# Mutating a nanobody against a Halolamina PemK/MazF family toxin

The target was a type II toxin-antitoxin system PemK/MazF family toxin from Halolamina.

Target sequence: MREIRNGDVIWSEDLYKDGNAGRPLLVIGNAEMTEHGMQFVCVNLTSRGYHEHSIAIKEGEYEDAPLPLESHALPWVFQTLSREHVRSYKTCIVAEKLRTITEAARSYLGREA

Starting nanobody, the binder and first reference, numbered sequentially: QVQLVETGGGLVQAGGSLRLSCAASGSTSGINAMGWFRQAPGKEREFVATINFDKDKAYYADSVKGRFTISRDNGKNMVYLQMHSLKPEDTAIYYCAAFGSLSNDDGTYYEYWGQGTQVTVSS

In silico complex, binder last:
């Protein structure tokens, strides 16, 4: 597996679900832990654009193969994933789109209701 | 609960043609895209072509554009890969894949893989 970088879309399997199910996650950051190694900060992707603040990733915004399903980033939905839980690399997005999604994700941090 | 069976692989001389077929069975109503991937010995599996059922649009790896065509039947049961102008570097096991998601918005994607069919292109 290639070195995982910001902008990569990775596959994370849910251990309690069918072996054919998983979650594509967009890597937007990392933290290196002395005892636990690299942790990746990700936002969730979904194939449904129901949320008004989701950000669609268009076919021209992938630097590698496009995801087979229409996909949308959910910049308010964060997950941290250790390297041992990364099942596979799927693709990566262009730098401009990564910046857009990352800025949106940042805008939700510390926001007051 | 989706089974995929590839057929049509074989030995062919460079410049030749092959047509791969993939039959899907089981709970196929949840499939939203299908495609072909390939793996040469000692290499990672790589994207070849996909077809998105909702947009009715095909996507190809740069290495196969203009030579390969992906198509499907109307029932989401069959997908095909027509390969022309084959080159020795096209030699690989070709895997059919199917992709789906639930209608709810939980972020779960499904992918299913066939067992693969060997394509060997002699020079």

All structures and binding outcomes here were predicted by computation, and none was measured.

## 1. G100M and S101Y

The G100M/S101Y mutant was predicted to bind far worse than the reference. In the binder's CDR3, Ser101 had hydrogen-bonded to target Ser47 and Arg48. Tyr101 instead lay against target Ser47 and Leu69 and bonded to the backbone of Glu70, while Met100, like glycine, only grazed Leu69. Binder Tyr109 also lost touch with target Thr46, so the added bulk may have disturbed the loop's fit.

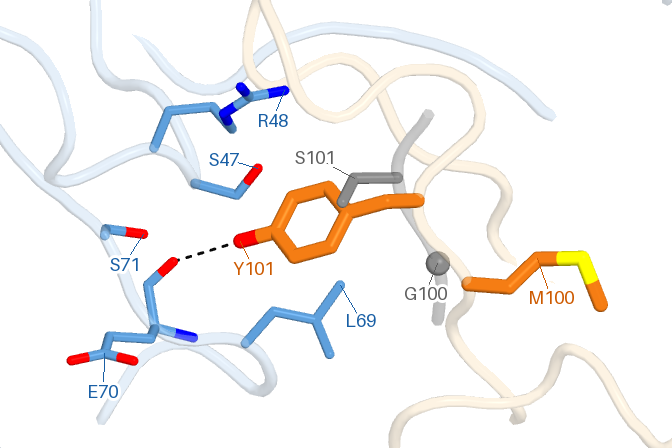
S101Y and G100M near target Ser47, Arg48 and Leu69, with old side chains gray, new ones orange and target residues blue. Throughout, dashed lines are the polar contacts of just the one model drawn; a bond that most other predictions lack is treated as absent in the text.

## 2. S101L, Y109T and Y110Q

Together, S101L, Y109T and Y110Q scored far below the reference. No reliable binding arrangement emerged, leaving only the old contacts to interpret. These CDR3 mutations removed the hydroxyl of Ser101, the Tyr110 ring beside target Ala21, and the Tyr109 ring that touched target Trp11, Pro24, Thr46, Ser47 and Leu69. Threonine was probably too small to cover that surface, though its effect was not isolated.

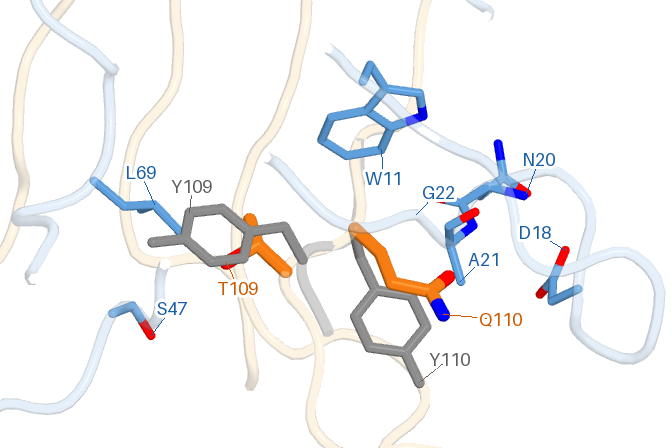
Y109T and Y110Q, overlaid on the reference pose, near target Trp11, Ala21 and Leu69.

## 3. K57L, L102F and Y112G

Combining K57L, L102F and Y112G was predicted to be very harmful. In CDR3, Phe102 gained broad contact with target Pro24, Leu45, Thr46, Ser47 and Leu69, but neighboring Ser101 lost hydrogen bonds to target Ser47 and Arg48. Leu57 in CDR2 gave up lysine's salt bridge to target Glu59, and Gly112 in CDR3 no longer reached target Asn20. The new packing apparently could not offset these losses.

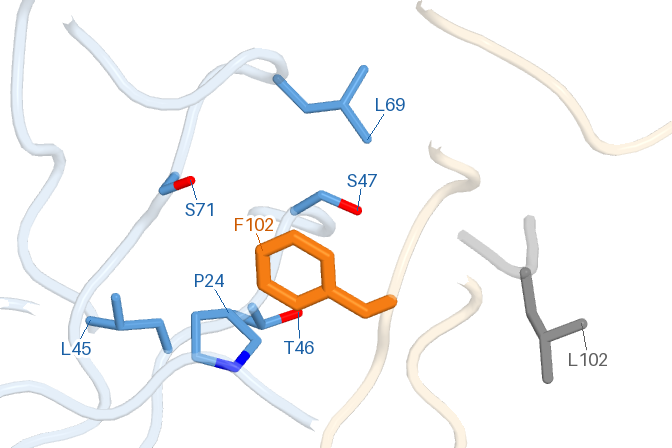
L102F near target Pro24, Thr46 and Ser47, with the old binder overlaid on the new pose.

## 4. Y110S

The Y110S mutant scored below the reference. The tyrosine ring in CDR3 had rested against target Ala21, whereas serine only brushed Asn20 and Ala21. Binder Ser101 and Ser103 also lost hydrogen bonds to target Arg48 and Tyr50, respectively, suggesting that the ring helped position the loop as well as cover the target.

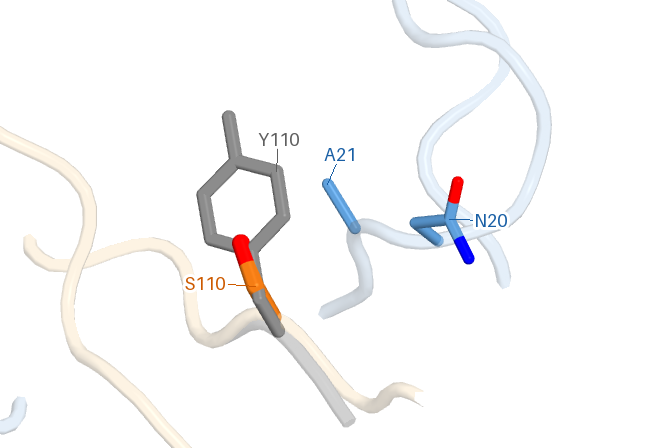
Y110S beside target Asn20 and Ala21.

## 5. Y109W

With Y109W, the nanobody was predicted to bind better. Tryptophan kept this CDR3 position's packing with target Trp11, Pro24, Ser47 and Leu69 and its backbone hydrogen bond to Gly22, and extended to Leu67 and Pro68. Tyrosine's hydrogen bonds to target Thr46, Ser47 and Ser71 disappeared. Covering this largely nonpolar patch with a bigger ring seemed to be worth more than those bonds. This mutant became the reference.

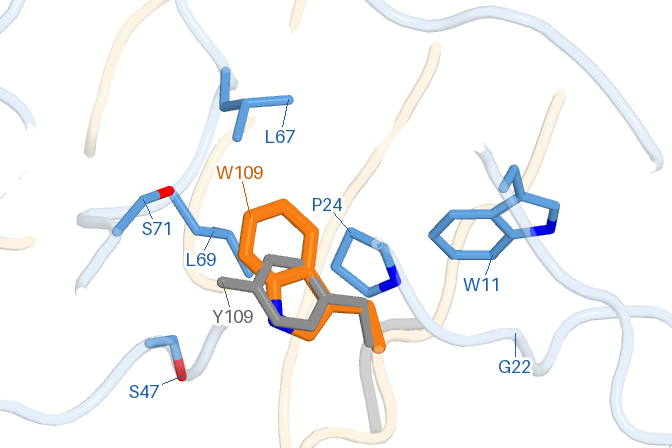
Y109W among target Trp11, Pro24, Leu67 and Leu69.

## 6. N32D, N52R and G107T

The N32D/N52R/G107T mutant scored above the reference. In CDR2, Asn52 had hydrogen-bonded to the backbone of target Pro68, and the longer Arg52 reached the backbone at Leu67 and Leu69 too. Arginine suits such a loop because its guanidinium group can donate to several carbonyl oxygens.

In CDR3, Thr107 bonded to target Arg23 and touched Thr46 where glycine had made little contact, and nearby Asp105 gained a salt bridge to Arg23. Asp32 in CDR1 remained peripheral. All three mutations were carried forward, their separate shares unknown.

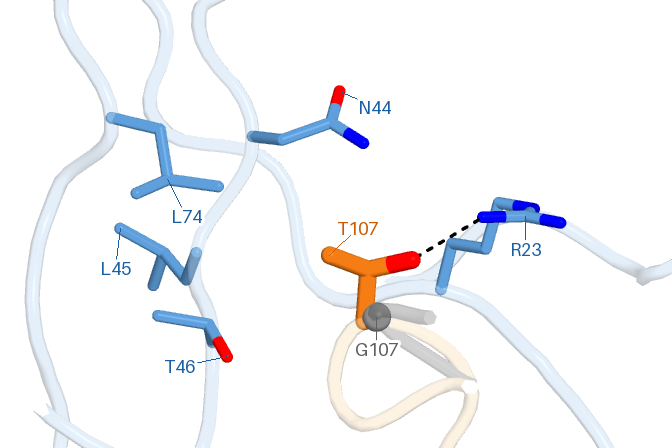
G107T near target Arg23 and Thr46.

## 7. D32S, F99M and D106L

Introducing D32S, F99M and D106L gave a mutant predicted to bind much worse. In CDR3, Asp106 had hydrogen-bonded to target Thr46 and, through its backbone, to Ser47. Leu106 did neither, the binder shifted, and its Asp105 lost the salt bridge to target Arg23. Ser32 stayed peripheral, and Met99 kept phenylalanine's contacts with target Pro68 and Leu69, making leucine in a polar site the likeliest cause.

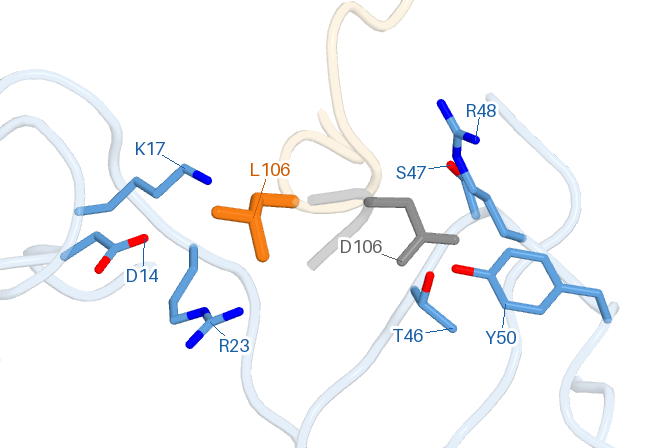
D106L near target Arg23, Thr46, Ser47 and Arg48.

## 8. T50R and G100P

T50R with G100P scored far below the reference. Arg50 in CDR2 made fuller contact with target Pro68 than threonine had, but binder Arg52 lost its bonds to the backbone of target Leu67 and Pro68. In CDR3, Pro100 lost glycine's faint contact with target Leu69. Crowding by arginine or a backbone constrained by proline could have been responsible.

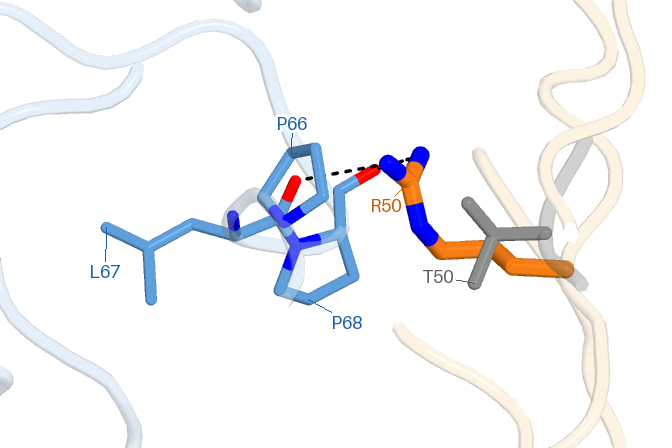
T50R beside target Pro66, Leu67 and Pro68.

## 9. L102D and D106S

The CDR3 pair L102D and D106S was predicted to be helpful. Leu102 had simply leaned against target Lys17, whereas Asp102 formed a salt bridge with it and a backbone hydrogen bond to target Arg48. Ser106 preserved aspartate's bonds to target Thr46 and Ser47, so those did not require a charge. The new charge pairing was a plausible source of the gain, although it was not tested alone. Both mutations entered the reference.

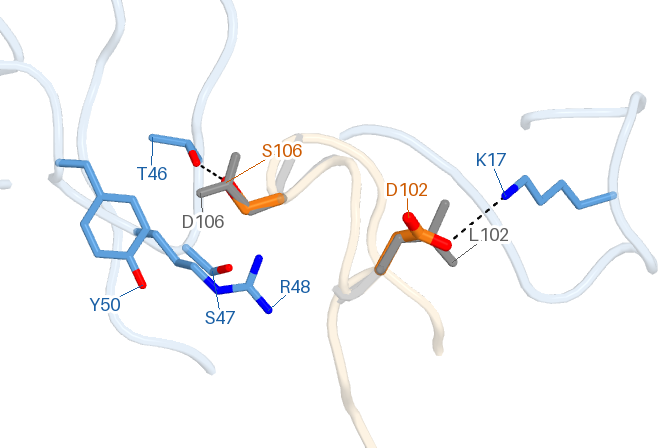
D106S and L102D near target Lys17, Thr46, Ser47 and Arg48.

## 10. K57H, Y59R and S101D

The mutant carrying K57H, Y59R and S101D was predicted to bind far worse. In CDR2, Arg59 lost most of tyrosine's contact with target Glu59 and Pro66, and His57 made no lasting contact. In CDR3, Asp101 traded serine's bond to target Ser47 for bonds to Thr46 and Arg48, while binder Asp102 lost its own bond to Arg48. Both the missing ring and the rearranged bonds may have contributed.

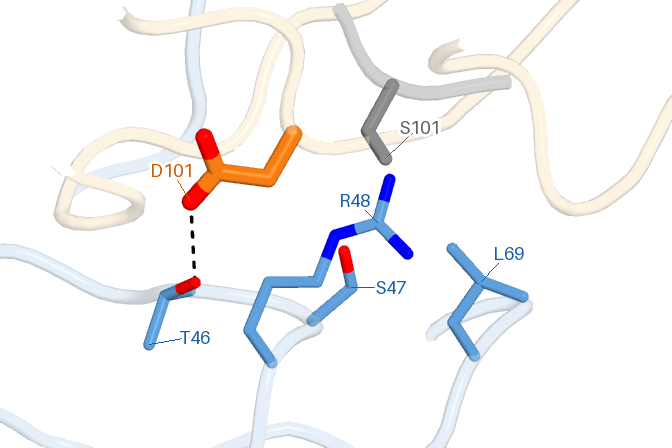
S101D near target Thr46, Ser47 and Arg48.

## 11. R52K, F99N and Y112F

R52K, F99N and Y112F together were predicted to be very harmful. The mutant could not be placed reliably on the target, so its contacts offered no explanation. Lys52 kept arginine's charge without its broad hydrogen-bonding group, Asn99 removed the ring lying against target Pro68 and Leu69, and Phe112 dropped a hydroxyl near target Asn20. The first two may jointly have weakened the hold on the same target loop.

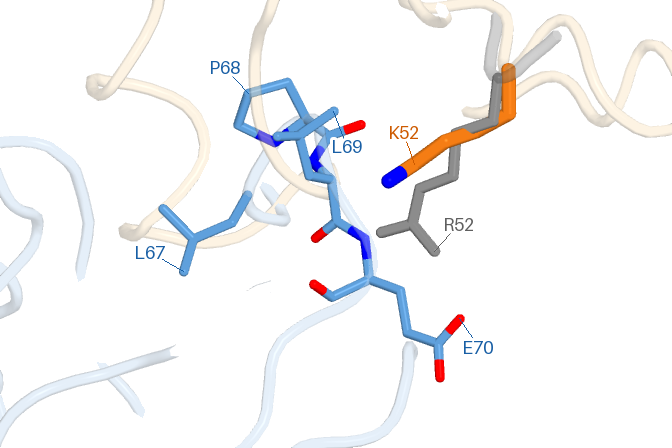
R52K, overlaid on the reference pose, beside target Leu67, Pro68 and Leu69.

## 12. F99Y and E111M

The F99Y/E111M mutant scored below the reference. In CDR3, Tyr99 still met target Pro68 and Leu69, and Met111 retained glutamate's contact with target Trp11 and its backbone bonds to Asn20. Methionine could touch target Lys90 but could not form a salt bridge with it. That loss was a likely cost, although the added hydroxyl of Tyr99 could not be excluded.

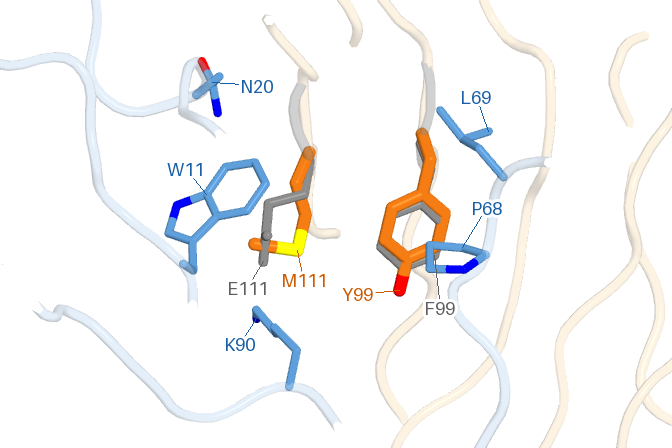
E111M and F99Y near target Trp11, Asn20, Pro68, Leu69 and Lys90.

## 13. A33L

A33L alone was predicted to make binding far worse. In CDR1, leucine pressed against target Pro68, which alanine had scarcely reached. However, the binder's framework residue Phe47 lost contact with target Ala65 and Pro66, and binder Arg52 lost its bond to target Leu67. The larger side chain probably propped the surfaces apart.

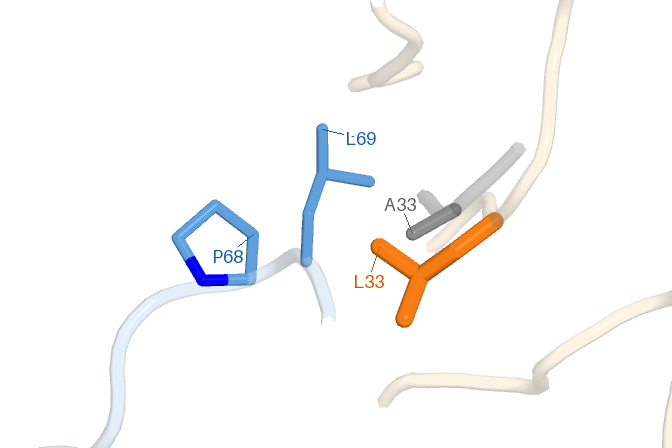
A33L beside target Pro68 and Leu69.

## 14. R52L

The R52L mutant was predicted to bind worse. Leucine kept this CDR2 position in contact with target Leu69, but lost the packing with Pro68 and the hydrogen bonds to the backbone of Leu67, Pro68 and Leu69. This single mutation supported the inference that arginine's polar tip contributed something a hydrocarbon side chain could not replace.

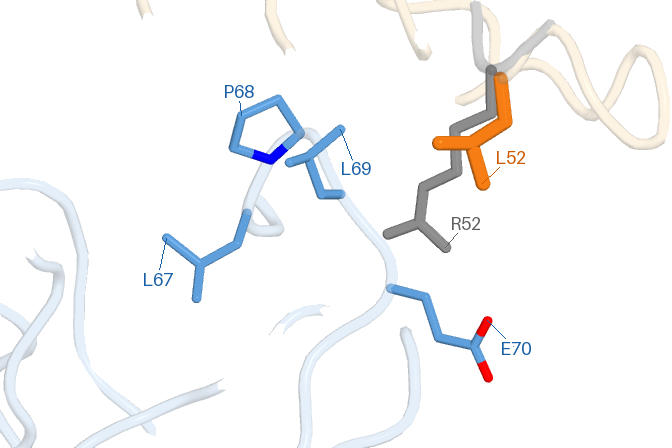
R52L beside target Leu67, Pro68 and Leu69.

## 15. R52Y and S106V

Pairing R52Y with S106V scored far below the reference. Tyr52 covered target Pro68 and Leu69 without arginine's bonds to the target backbone. Val106 lost serine's bonds to target Thr46 and Ser47 and its contact with Arg48. The drop exceeded that of R52L, consistent with polar contacts being lost in both CDR2 and CDR3.

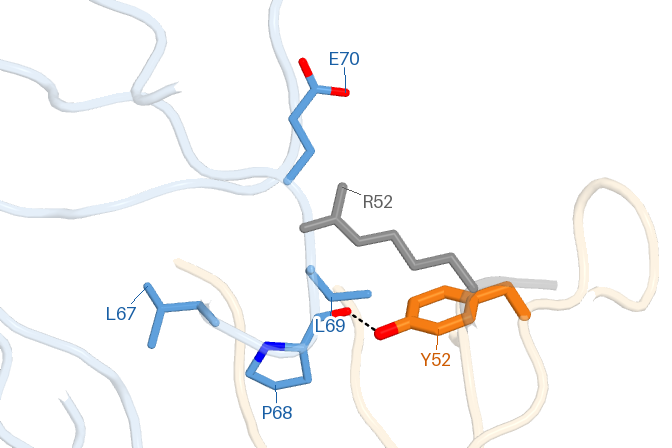
R52Y beside target Leu67, Pro68 and Leu69.

## 16. T107N

T107N was predicted to be harmful. In CDR3, asparagine exchanged threonine's packing against target Thr46 for a hydrogen bond to the backbone of target Leu45. The compact, branched threonine may have fitted better, though the contacts alone did not settle why.

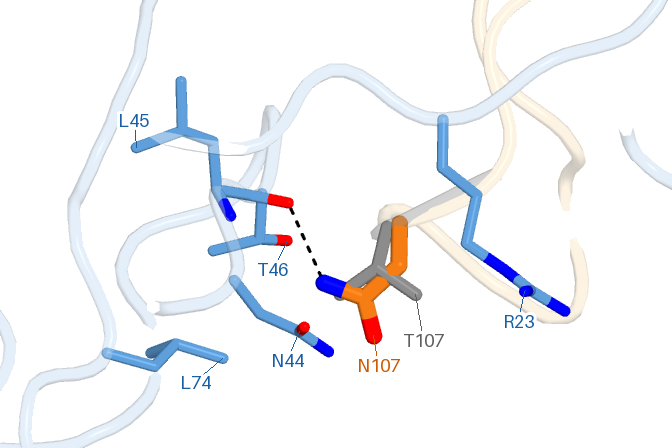
T107N near target Leu45 and Thr46.

## What the predictions favored

The best design was mutant 9, which carried N32D, N52R, L102D, D106S, G107T and Y109W and was predicted to bind far better than the starting nanobody.

Final sequence: QVQLVETGGGLVQAGGSLRLSCAASGSTSGIDAMGWFRQAPGKEREFVATIRFDKDKAYYADSVKGRFTISRDNGKNMVYLQMHSLKPEDTAIYYCAAFGSDSNDSTTWYEYWGQGTQVTVSS

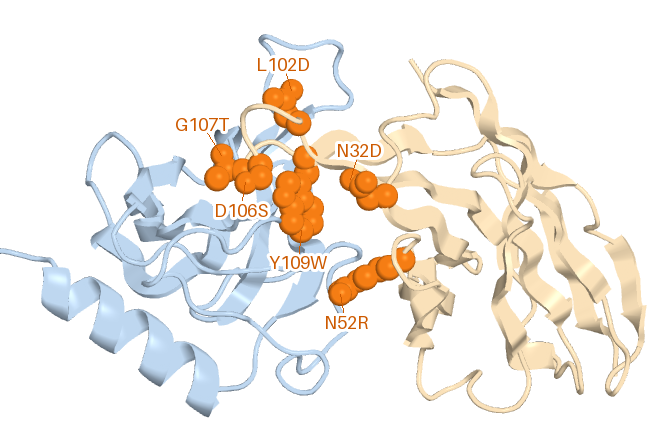
The final complex, with the target pale blue, the binder pale orange and side chains that differ from the start as orange spheres.

The predictions favored a binder with large rings over the target's nonpolar surface. Single mutations supported Trp109, spanning target Trp11, Pro24 and Leu67 to Leu69, and Tyr110 against target Ala21. Binder Phe47, Tyr59 and Phe99 covered target Ala65 to Leu69, where Arg52 added hydrogen bonds to the backbone.

Around target Thr46 to Arg48, the better designs had small polar residues: Ser101, serine or aspartate at 106, and Thr107. Acidic binder residues matched the target's positive charges, with Asp102 facing Lys17, Asp105 facing Arg23 and Glu111 facing Lys90. Apart from Thr107, the evidence for these positions came from combined mutations or contacts and was less certain.

The predictions argued against bulk at binder position 33 and, more tentatively, at 50, 100 and 101. They also disfavored shrinking the rings at 109 and 110 and placing nonpolar side chains at 52 or 106. A new contact was generally a poor trade when it displaced established ones nearby.